# Mutating a minibinder against ArdA

The target is the antirestriction protein ArdA from *Clostridium perfringens*.

Target sequence: MQNKEFTIKIFVKRILEADGDWITLPMQEKDLKEAINKAVGENDFIISSIENNYPDIFYINEYSNIYALNQFLLRVYNADECDKRLLLSLYSFFDEEVEYVDKALRNLSSIDFLENVEDDKDETLGECLANSGFIGEIPSNLKEYINYEAIGRDYYCSGFKYIKSLKTAIRQNKGFGE

Starting binder sequence: MLYVYRRNPRGTYSLLRSYPVVDEETLRAAAREDPRVSPERVERAVERFRAHPELGLFSFEGIRIVAD

Predicted starting complex, target first:
């Protein structure tokens, strides 16, 4: 069974009151509206507690737009497994700006996306880049002399972002061209 | 627009083709750009397109298809 679920739990309550409800995202939009109405009615509310197992992907605070987050999580839920990591990596890379996620999808030639990056060490990225052919073919007799740490360090400086929850590295390699 | 990108093993993408229309027949045509994709997988992608028109991303081993 693959990890196909990216869920977030939030406690929603009225401002100045202790009572509220836990809500698990994602859910269908009508169900979310019903859950919010049950928790707080038509009153103003805040998110007072958060169970976020993916802090490297989602930033959630008291005033986060629950409906926008839910809509994106539904999109991830409905995506094929191989597409979930790309969507979430773009979301994290572009600071939760879905408009930029969509722009990147329309301009994937401007995106470098590496999977199976086991940790955030410079050497790990350097090895992944070498083994994938990203930096060209390395003669087998020279592989012992490659400074993978230096390669990884330089490419992280070039704009790669490591996403720990997904074990992916992603960067924008050029502008989207408008 | 429907964009078809080759998924390069090195983690980059090359634009192969664009289609001006986003519909089920165009998605089928785009998916067939990867000869390794079985007809059954193409039809599952079409079903997901039909069920979730906002999804906009359909990928296979060799290609990624983006529906604008």
């Amino acid at each position: 069974m693959q990890n196909k679920e990216f869920t977030i739990k939030i406690f929603v309550k009225r401002i100045l009151e202790a009572d509220g409800d836990w809500i698990t995202l994602p859910m269908q939009e009508k169900d979310l509206k019903e859950a919010i109405n049950k928790a707080v009615g038509e009153n103003d509310f805040i998110i007072s507690s958060i169970e976020n197992n993916y802090p490297d992907i989602f930033y959630i605070n008291e005033y986060s737009n629950i409906y926008a987050l839910n809509q994106f999580l539904l999109r991830v839920y409905n995506a094929d497994e191989c597409d979930k990591r790309l969507l979430l990596s773009l979301y994290s890379f572009f600071d939760e700006e879905v408009e930029y996620v969509d722009k990147a999808l329309r301009n994937l030639s401007s995106i470098d996306f590496l999977e199976n990056v086991e940790d955030d060490k410079d050497e790990t990225l350097g090895e992944c880049l070498a083994n994938s052919g990203f930096i060209g073919e390395i003669p087998s007799n020279l592989k012992e002399y490659i400074n993978y740490e230096a390669i990884g360090r330089d490419y992280y400086c070039s704009g790669f972002k490591y996403i720990k929850s997904l074990k992916t590295a992603i960067r924008q390699n050029k502008g989207f061209g408008e | 627009m429907l964009y078809v990108y080759r998924r390069n093993p090195r983690g980059t993408y090359s634009l192969l083709r664009s289609y001006p229309v986003v519909d089920e027949e165009t998605l089928r045509a785009a998916a067939r750009e990867d000869p390794r994709v079985s007809p059954e997988r193409v039809e599952r992608a079409v079903e997901r397109f039909r069920a979730h028109p906002e999804l906009g991303l359909f990928s296979f081993e060799g290609i990624r298809i983006v529906a604008d």

All structures and binding changes here come from computer predictions of the interface, not from measurements.

## 1. Y13F

Binder Y13, on the second strand, rests against target L108. Does Y13F confer improved recognition of the target in the predictions?

No, predicted recognition worsens, and Y13 stays. F13 still touches target L108, so the contacts do not explain the loss, though it suggests that the tyrosine hydroxyl is useful.

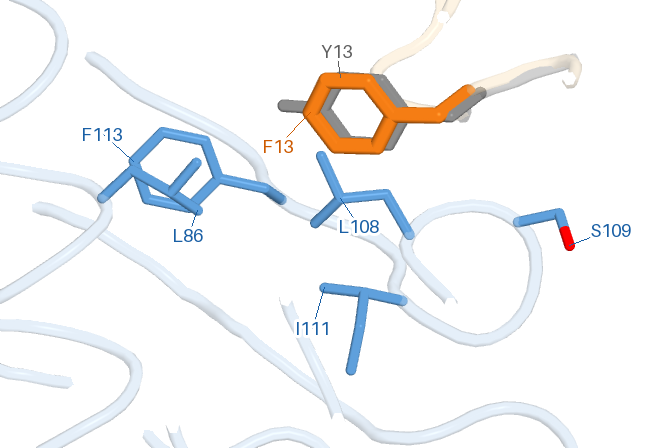
Y13F near target L86, L108, S109, I111 and F113, with the old side chain gray, the new one orange and target residues blue. Each close-up shows one of several predicted models, with close polar atoms joined by dashes; the text follows the consensus of the predictions, so the two can differ.

## 2. Y5N and Y13I

Binder Y5, on the first strand, hydrogen-bonds to the backbone of target R106 and L108, and both tyrosines touch target L108. Would Y5N with Y13I be a step backward?

Yes, predicted binding worsens sharply, and the pair is dropped. The mutant cannot be placed reliably on the target. Losing two aromatic rings may remove too much contact surface, but neither mutation can be blamed alone.

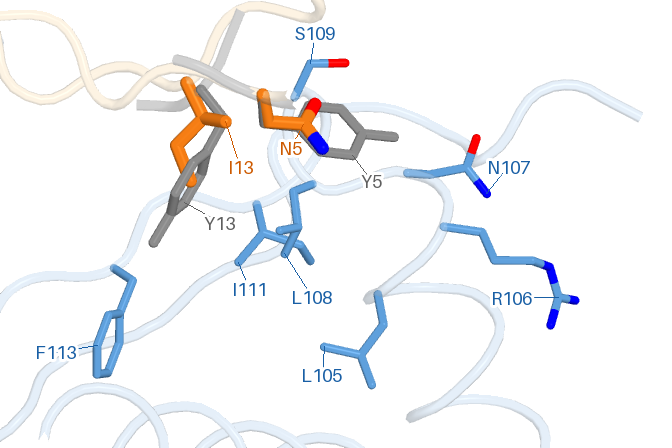
Y5N and Y13I beside target residues L105 to S109, I111 and F113.

## 3. H52F and E54G

In a binder loop, H52 touches and hydrogen-bonds to target N78, while E54 grazes target R75 and N78. Do H52F and E54G bring about stronger predicted binding than the best design so far?

No, modelled binding weakens, and neither is kept. F52 touches target N78 without the hydrogen bond, G54 makes no lasting contact, and binder L55 trades target A79 for D102, L105 and R106. The missing bond, glycine's flexibility or both may let the loop shift.

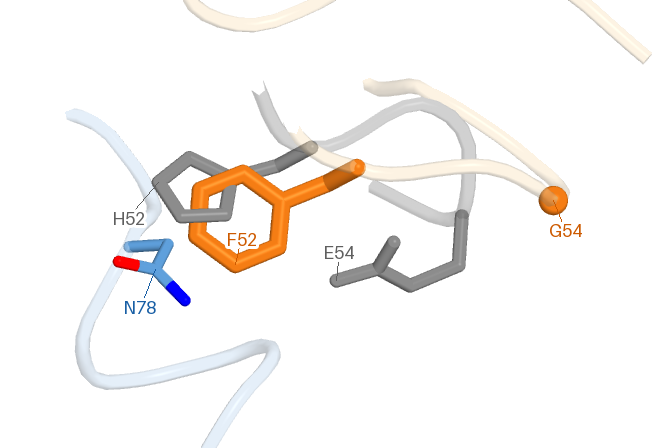
H52F and E54G with target N78.

## 4. R64W

Binder R64, on the fourth strand, forms a salt bridge with target D83, hydrogen-bonds to the backbone of C82 and lies against L86 and L108. Does R64W improve predicted recognition?

No, computed recognition is far worse, so R64 stays. W64 retains only the contact with target L86, and binder H52 loses its hydrogen bond to target N78. Arginine probably suits this mixed surface because its long stem covers the leucines while its charged tip reaches the aspartate.

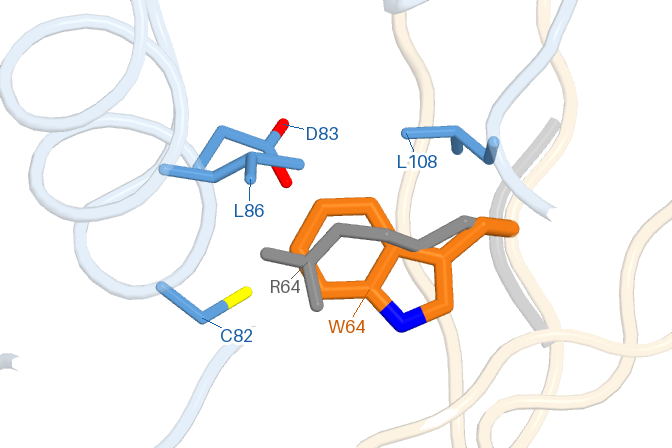
R64W among target C82, D83, L86 and L108.

## 5. V37A

Binder V37 lies in a loop and has no lasting contact with the target. Would V37A be a step backward for this binder?

No, it is a predicted step forward, and this mutant becomes the best design so far. A37 also makes no lasting contact, and binder R64 loses its hydrogen bond to the backbone of target C82. The contacts do not explain the gain, which might arise within the binder's own fold.

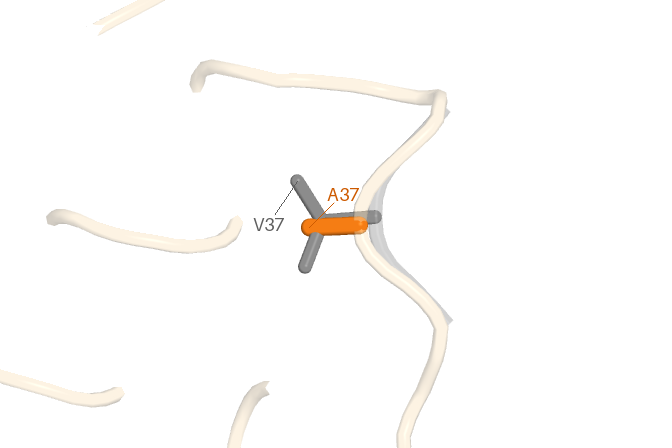
V37A, with no target residue close enough to show.

## 6. Y5R and D68S

Binder Y5 bonds to the backbone of target R106 and L108 and leans on L108. Binder D68, on the fourth strand, forms a salt bridge with target R106. Do Y5R and D68S strengthen predicted binding?

No, it weakens greatly in the model, and both are discarded. No dependable bound arrangement emerges. The pair removes a ring and a salt bridge and may put positive charge near target R106, any of which could contribute.

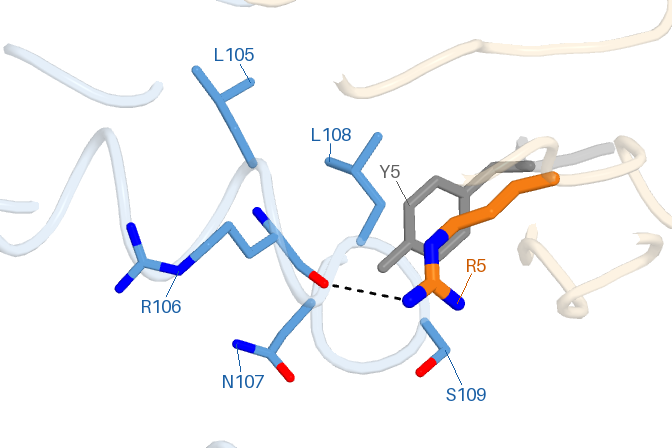
Y5R alongside target residues L105 to S109.

## 7. Y13I

Binder Y13 lies against target L108. Does Y13I on its own confer improved recognition in the model?

No, predicted recognition falls steeply, and Y13 remains. I13 touches target L108 and S109, binder Y5 gains bonds to the backbone of target L105 and N107, and binder R7 reaches target C82. However, binder G11 loses its backbone hydrogen bond with target F113, and binder R10 and T12 leave target F134. The flat ring may be what keeps this strand aligned with the target's.

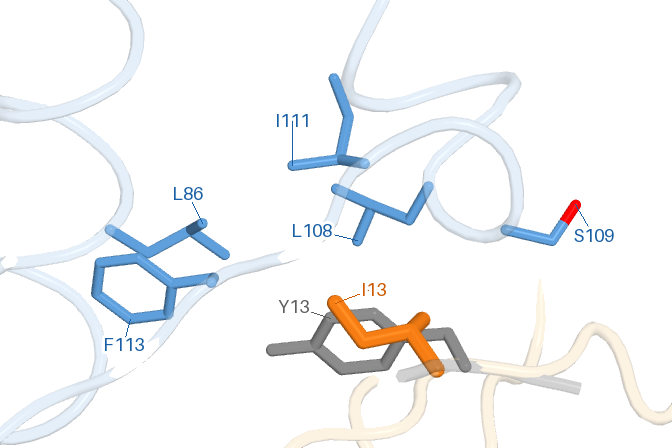
Y13I near target L86, L108, S109, I111 and F113.

## 8. E54R

The binder's loop residue E54 only brushes target R75 and N78. Would E54R set the binder back?

Yes, predicted binding becomes much worse, so E54 stays. R54 finds no stable partner, and neighboring binder L55 loses its backbone hydrogen bond to target R75 and its contact with A79. Reversing the charge near target R75 may push the loop away.

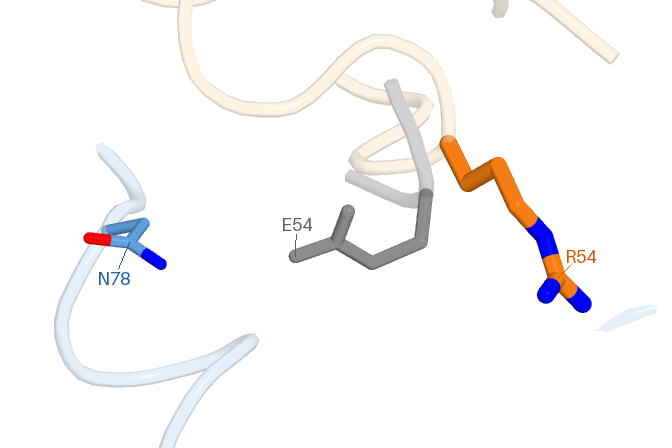
E54R with target N78.

## 9. Y5F

Binder Y5 touches target L108 and hydrogen-bonds to the backbone of R106 and L108. Does Y5F bring about stronger predicted binding than the best design so far?

No; computed binding roughly matches it, and Y5 is retained. F5 lacks the hydrogen bonds but lies against target R106, N107 and L108, while binder R48 loses a salt bridge with target D80. The ring therefore seems more important here than the hydroxyl.

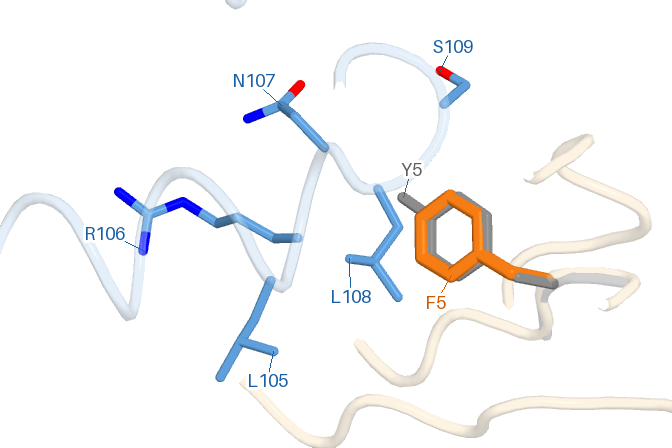
Y5F alongside target residues L105 to S109.

## 10. L55Y

The binder's loop residue L55 nestles against target R75, N78 and A79, and its backbone hydrogen-bonds to R75. Does L55Y improve predicted recognition of the target?

No, modelled recognition worsens, and L55 stays. Y55 touches target R75 and N78 but loses A79 and the hydrogen bond. Binder H52 also leaves target N78, and binder R48 no longer rests on target D80. The ring is probably too bulky for the loop to sit closely on the target helix.

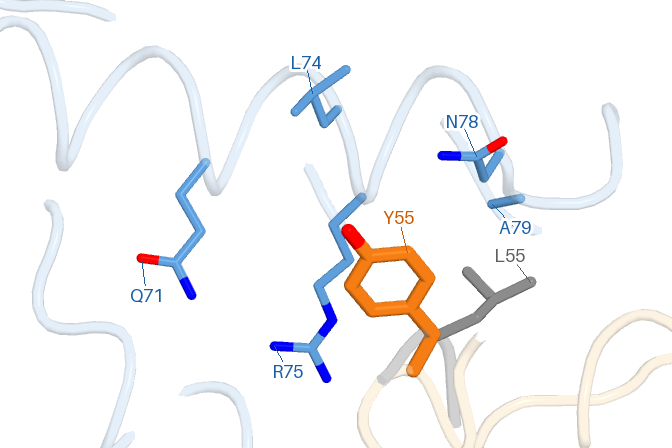
L55Y near target Q71, L74, R75, N78 and A79.

## 11. S59A

Binder S59, on the third strand, hydrogen-bonds to target D83. Would S59A be a step backward?

Yes, a large one in predicted binding, and the mutation is dropped. A59 instead touches target D80 and bonds to it through its backbone. Binder R7 gains a bond to the backbone of target F113, but binder R48, H52 and L57 lose interactions with target D80, N78 and L105, respectively. The serine hydroxyl likely fixes the binder's position on target D83.

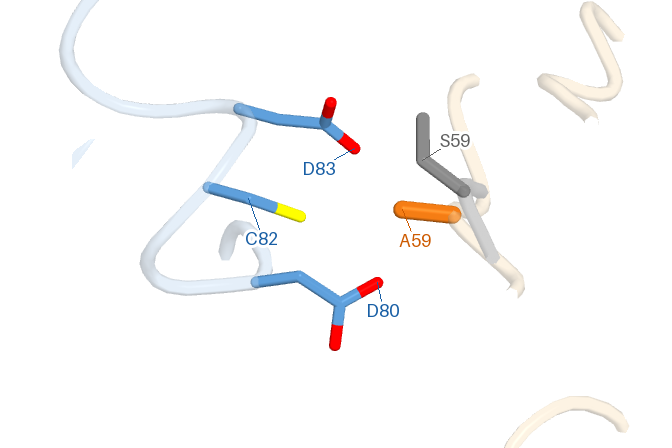
S59A beside target D80, C82 and D83.

## 12. Y13F and L57F

Binder Y13 touches target L108, and binder L57, on the third strand, sits against target D83, L87 and L105. Do Y13F and L57F together yield stronger predicted binding?

No, computed binding is far weaker, and neither is kept. F13 contacts target L86, L108, I111 and F113, while F57 exchanges target L87 for L86. Binder Y5 and R7 add contacts, but binder R64 comes off target L86 and L108. Y13F alone cost less in the starting design, which hints that a ring at position 57 adds crowding.

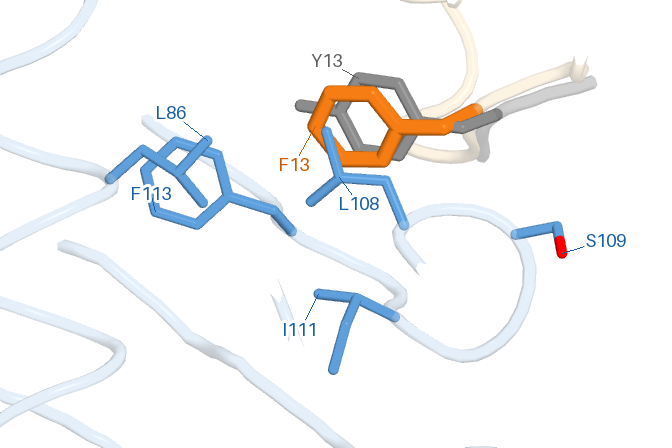
Y13F among target L86, L108, S109, I111 and F113.

## 13. R10L

Binder R10, in a loop, rests on target F134. Does R10L confer improved recognition in the predictions?

No, predicted recognition drops greatly, so the mutant is set aside. L10 touches target G133 and F134, and binder R64 regains its bond to the backbone of target C82. These contacts do not account for the drop; the position may prefer a long, charged side chain that tolerates solvent.

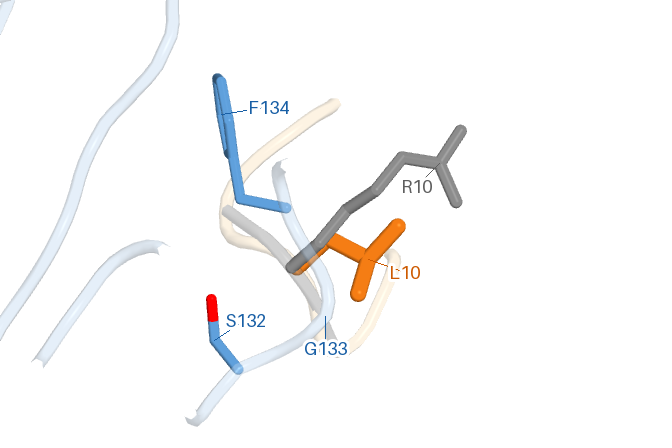
R10L near target S132, G133 and F134.

## 14. R10T and R48G

Binder R10 touches target F134. Binder R48, on the second helix, forms a salt bridge with target D80 and bonds to the backbone of N78. Would R10T with R48G be a setback?

Yes, modelled binding worsens, and both are dropped. T10 touches target G133 and F134, while G48 has no lasting contact. Binder R7 gains bonds to target F113 and E115, but binder L57 leaves target L105, and binder R64 leaves target L86 and L108. Losing the bonds of R48 is a plausible cause, though this mutant does not isolate it.

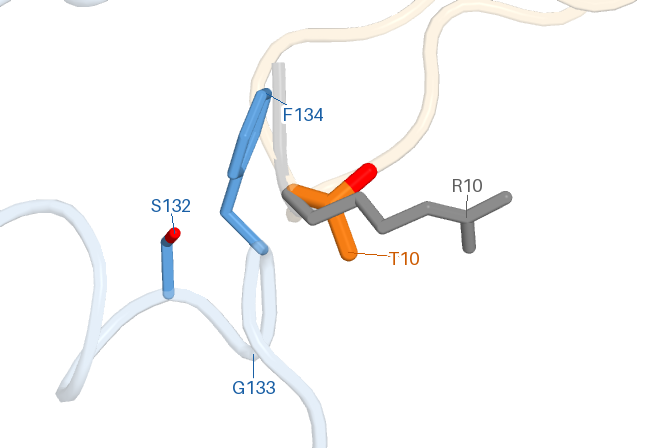
R10T near target S132, G133 and F134.

## 15. L57I

Binder L57 fits against target D83, L87 and L105. Does L57I bring about stronger predicted binding than the best design so far?

Yes, stronger binding is predicted, and L57I is carried forward with V37A. I57 touches target D83 and L87 but not L105. Binder R10 now reaches target S132, and binder R64 recovers its bond to the backbone of target C82. Isoleucine branches close to the backbone and favors strands, so it may steady this one while keeping a hydrophobic contact.

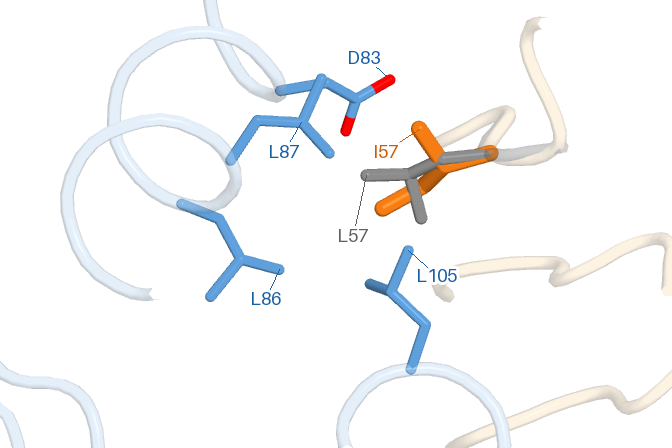
L57I among target D83, L86, L87 and L105.

## 16. L55V

Binder L55 now touches target N78 and A79, with its backbone bonded to target R75. Would L55V be a step backward?

No, the prediction is more like standing still, and L55 stays. V55 makes the same contacts. Considering tyrosine's result, the site appears to accept a smaller aliphatic side chain more readily than a large aromatic one.

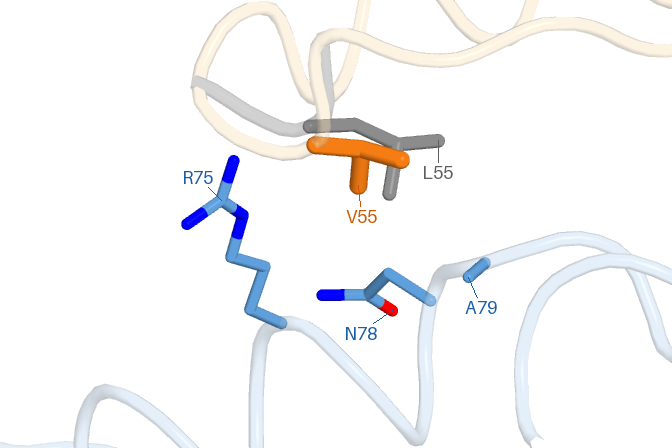
L55V beside target R75, N78 and A79.

## 17. Y3R and R10K

Binder Y3, on the first strand, only skims target R106, while binder R10 lies on target S132, G133 and F134. Do Y3R and R10K improve predicted recognition?

Yes, computed recognition improves, and both are kept. R3 and K10 make the same contacts as the residues they replace. Binder S59 gains a backbone hydrogen bond to target D83, and binder Y5 loses its bond to the backbone of target L108. Lysine preserves the charge that leucine and threonine lacked, but the contacts do not clearly explain the gain, and neither mutation can be credited alone.

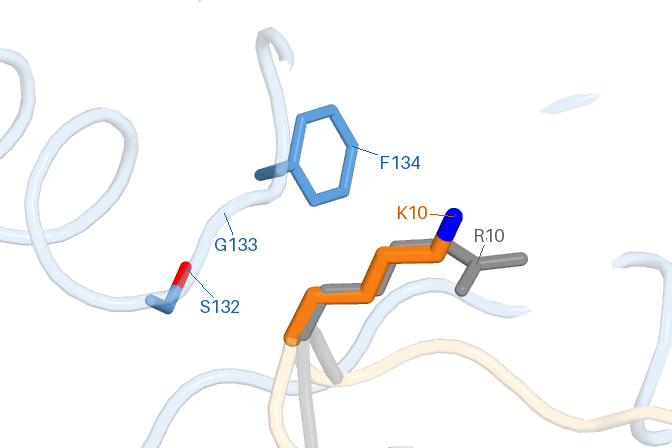
R10K near target S132, G133 and F134.

## What the predictions favor

The best design overall carries Y3R, R10K, V37A and L57I. It is predicted to bind far better than the starting design, and its interface is modelled with confidence.

Final binder sequence: MLRVYRRNPKGTYSLLRSYPVVDEETLRAAAREDPRASPERVERAVERFRAHPELGIFSFEGIRIVAD

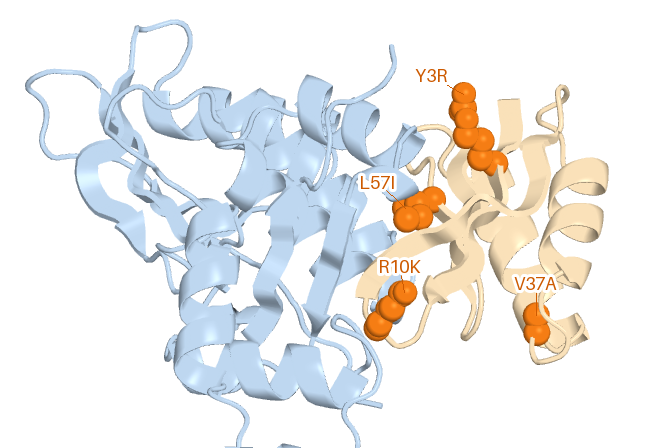
The whole final complex, with the target pale blue, the binder pale orange and the side chains that differ from the start as orange spheres.

Around target D83, the predictions favor two polar partners on the binder: a hydroxyl at S59 and an arginine at position 64, which also covers target L86 and L108. Nearby, binder position 57 does best with isoleucine among the residues tried.

Around target L108, they favor aromatic rings at binder positions 5 and 13. Tyrosine or phenylalanine serves at 5, while tyrosine is preferred at 13. The best design also keeps the backbone bond between binder G11 and target F113, and a long, positive side chain at binder position 10 beside target F134. Binder T12, V66 and D68 contact target F134, L105 and R106, respectively, though none is tested alone.

Along target R75 to D80, they favor leucine or valine at binder position 55 and glutamate over arginine at 54. The polar bonds of binder R48 and H52 also look worth keeping, although that evidence comes from double mutants.

The single mutations to avoid in the binder, by these predictions, are leucine at 10, isoleucine or phenylalanine at 13, arginine at 54, tyrosine at 55, alanine at 59 and tryptophan at 64.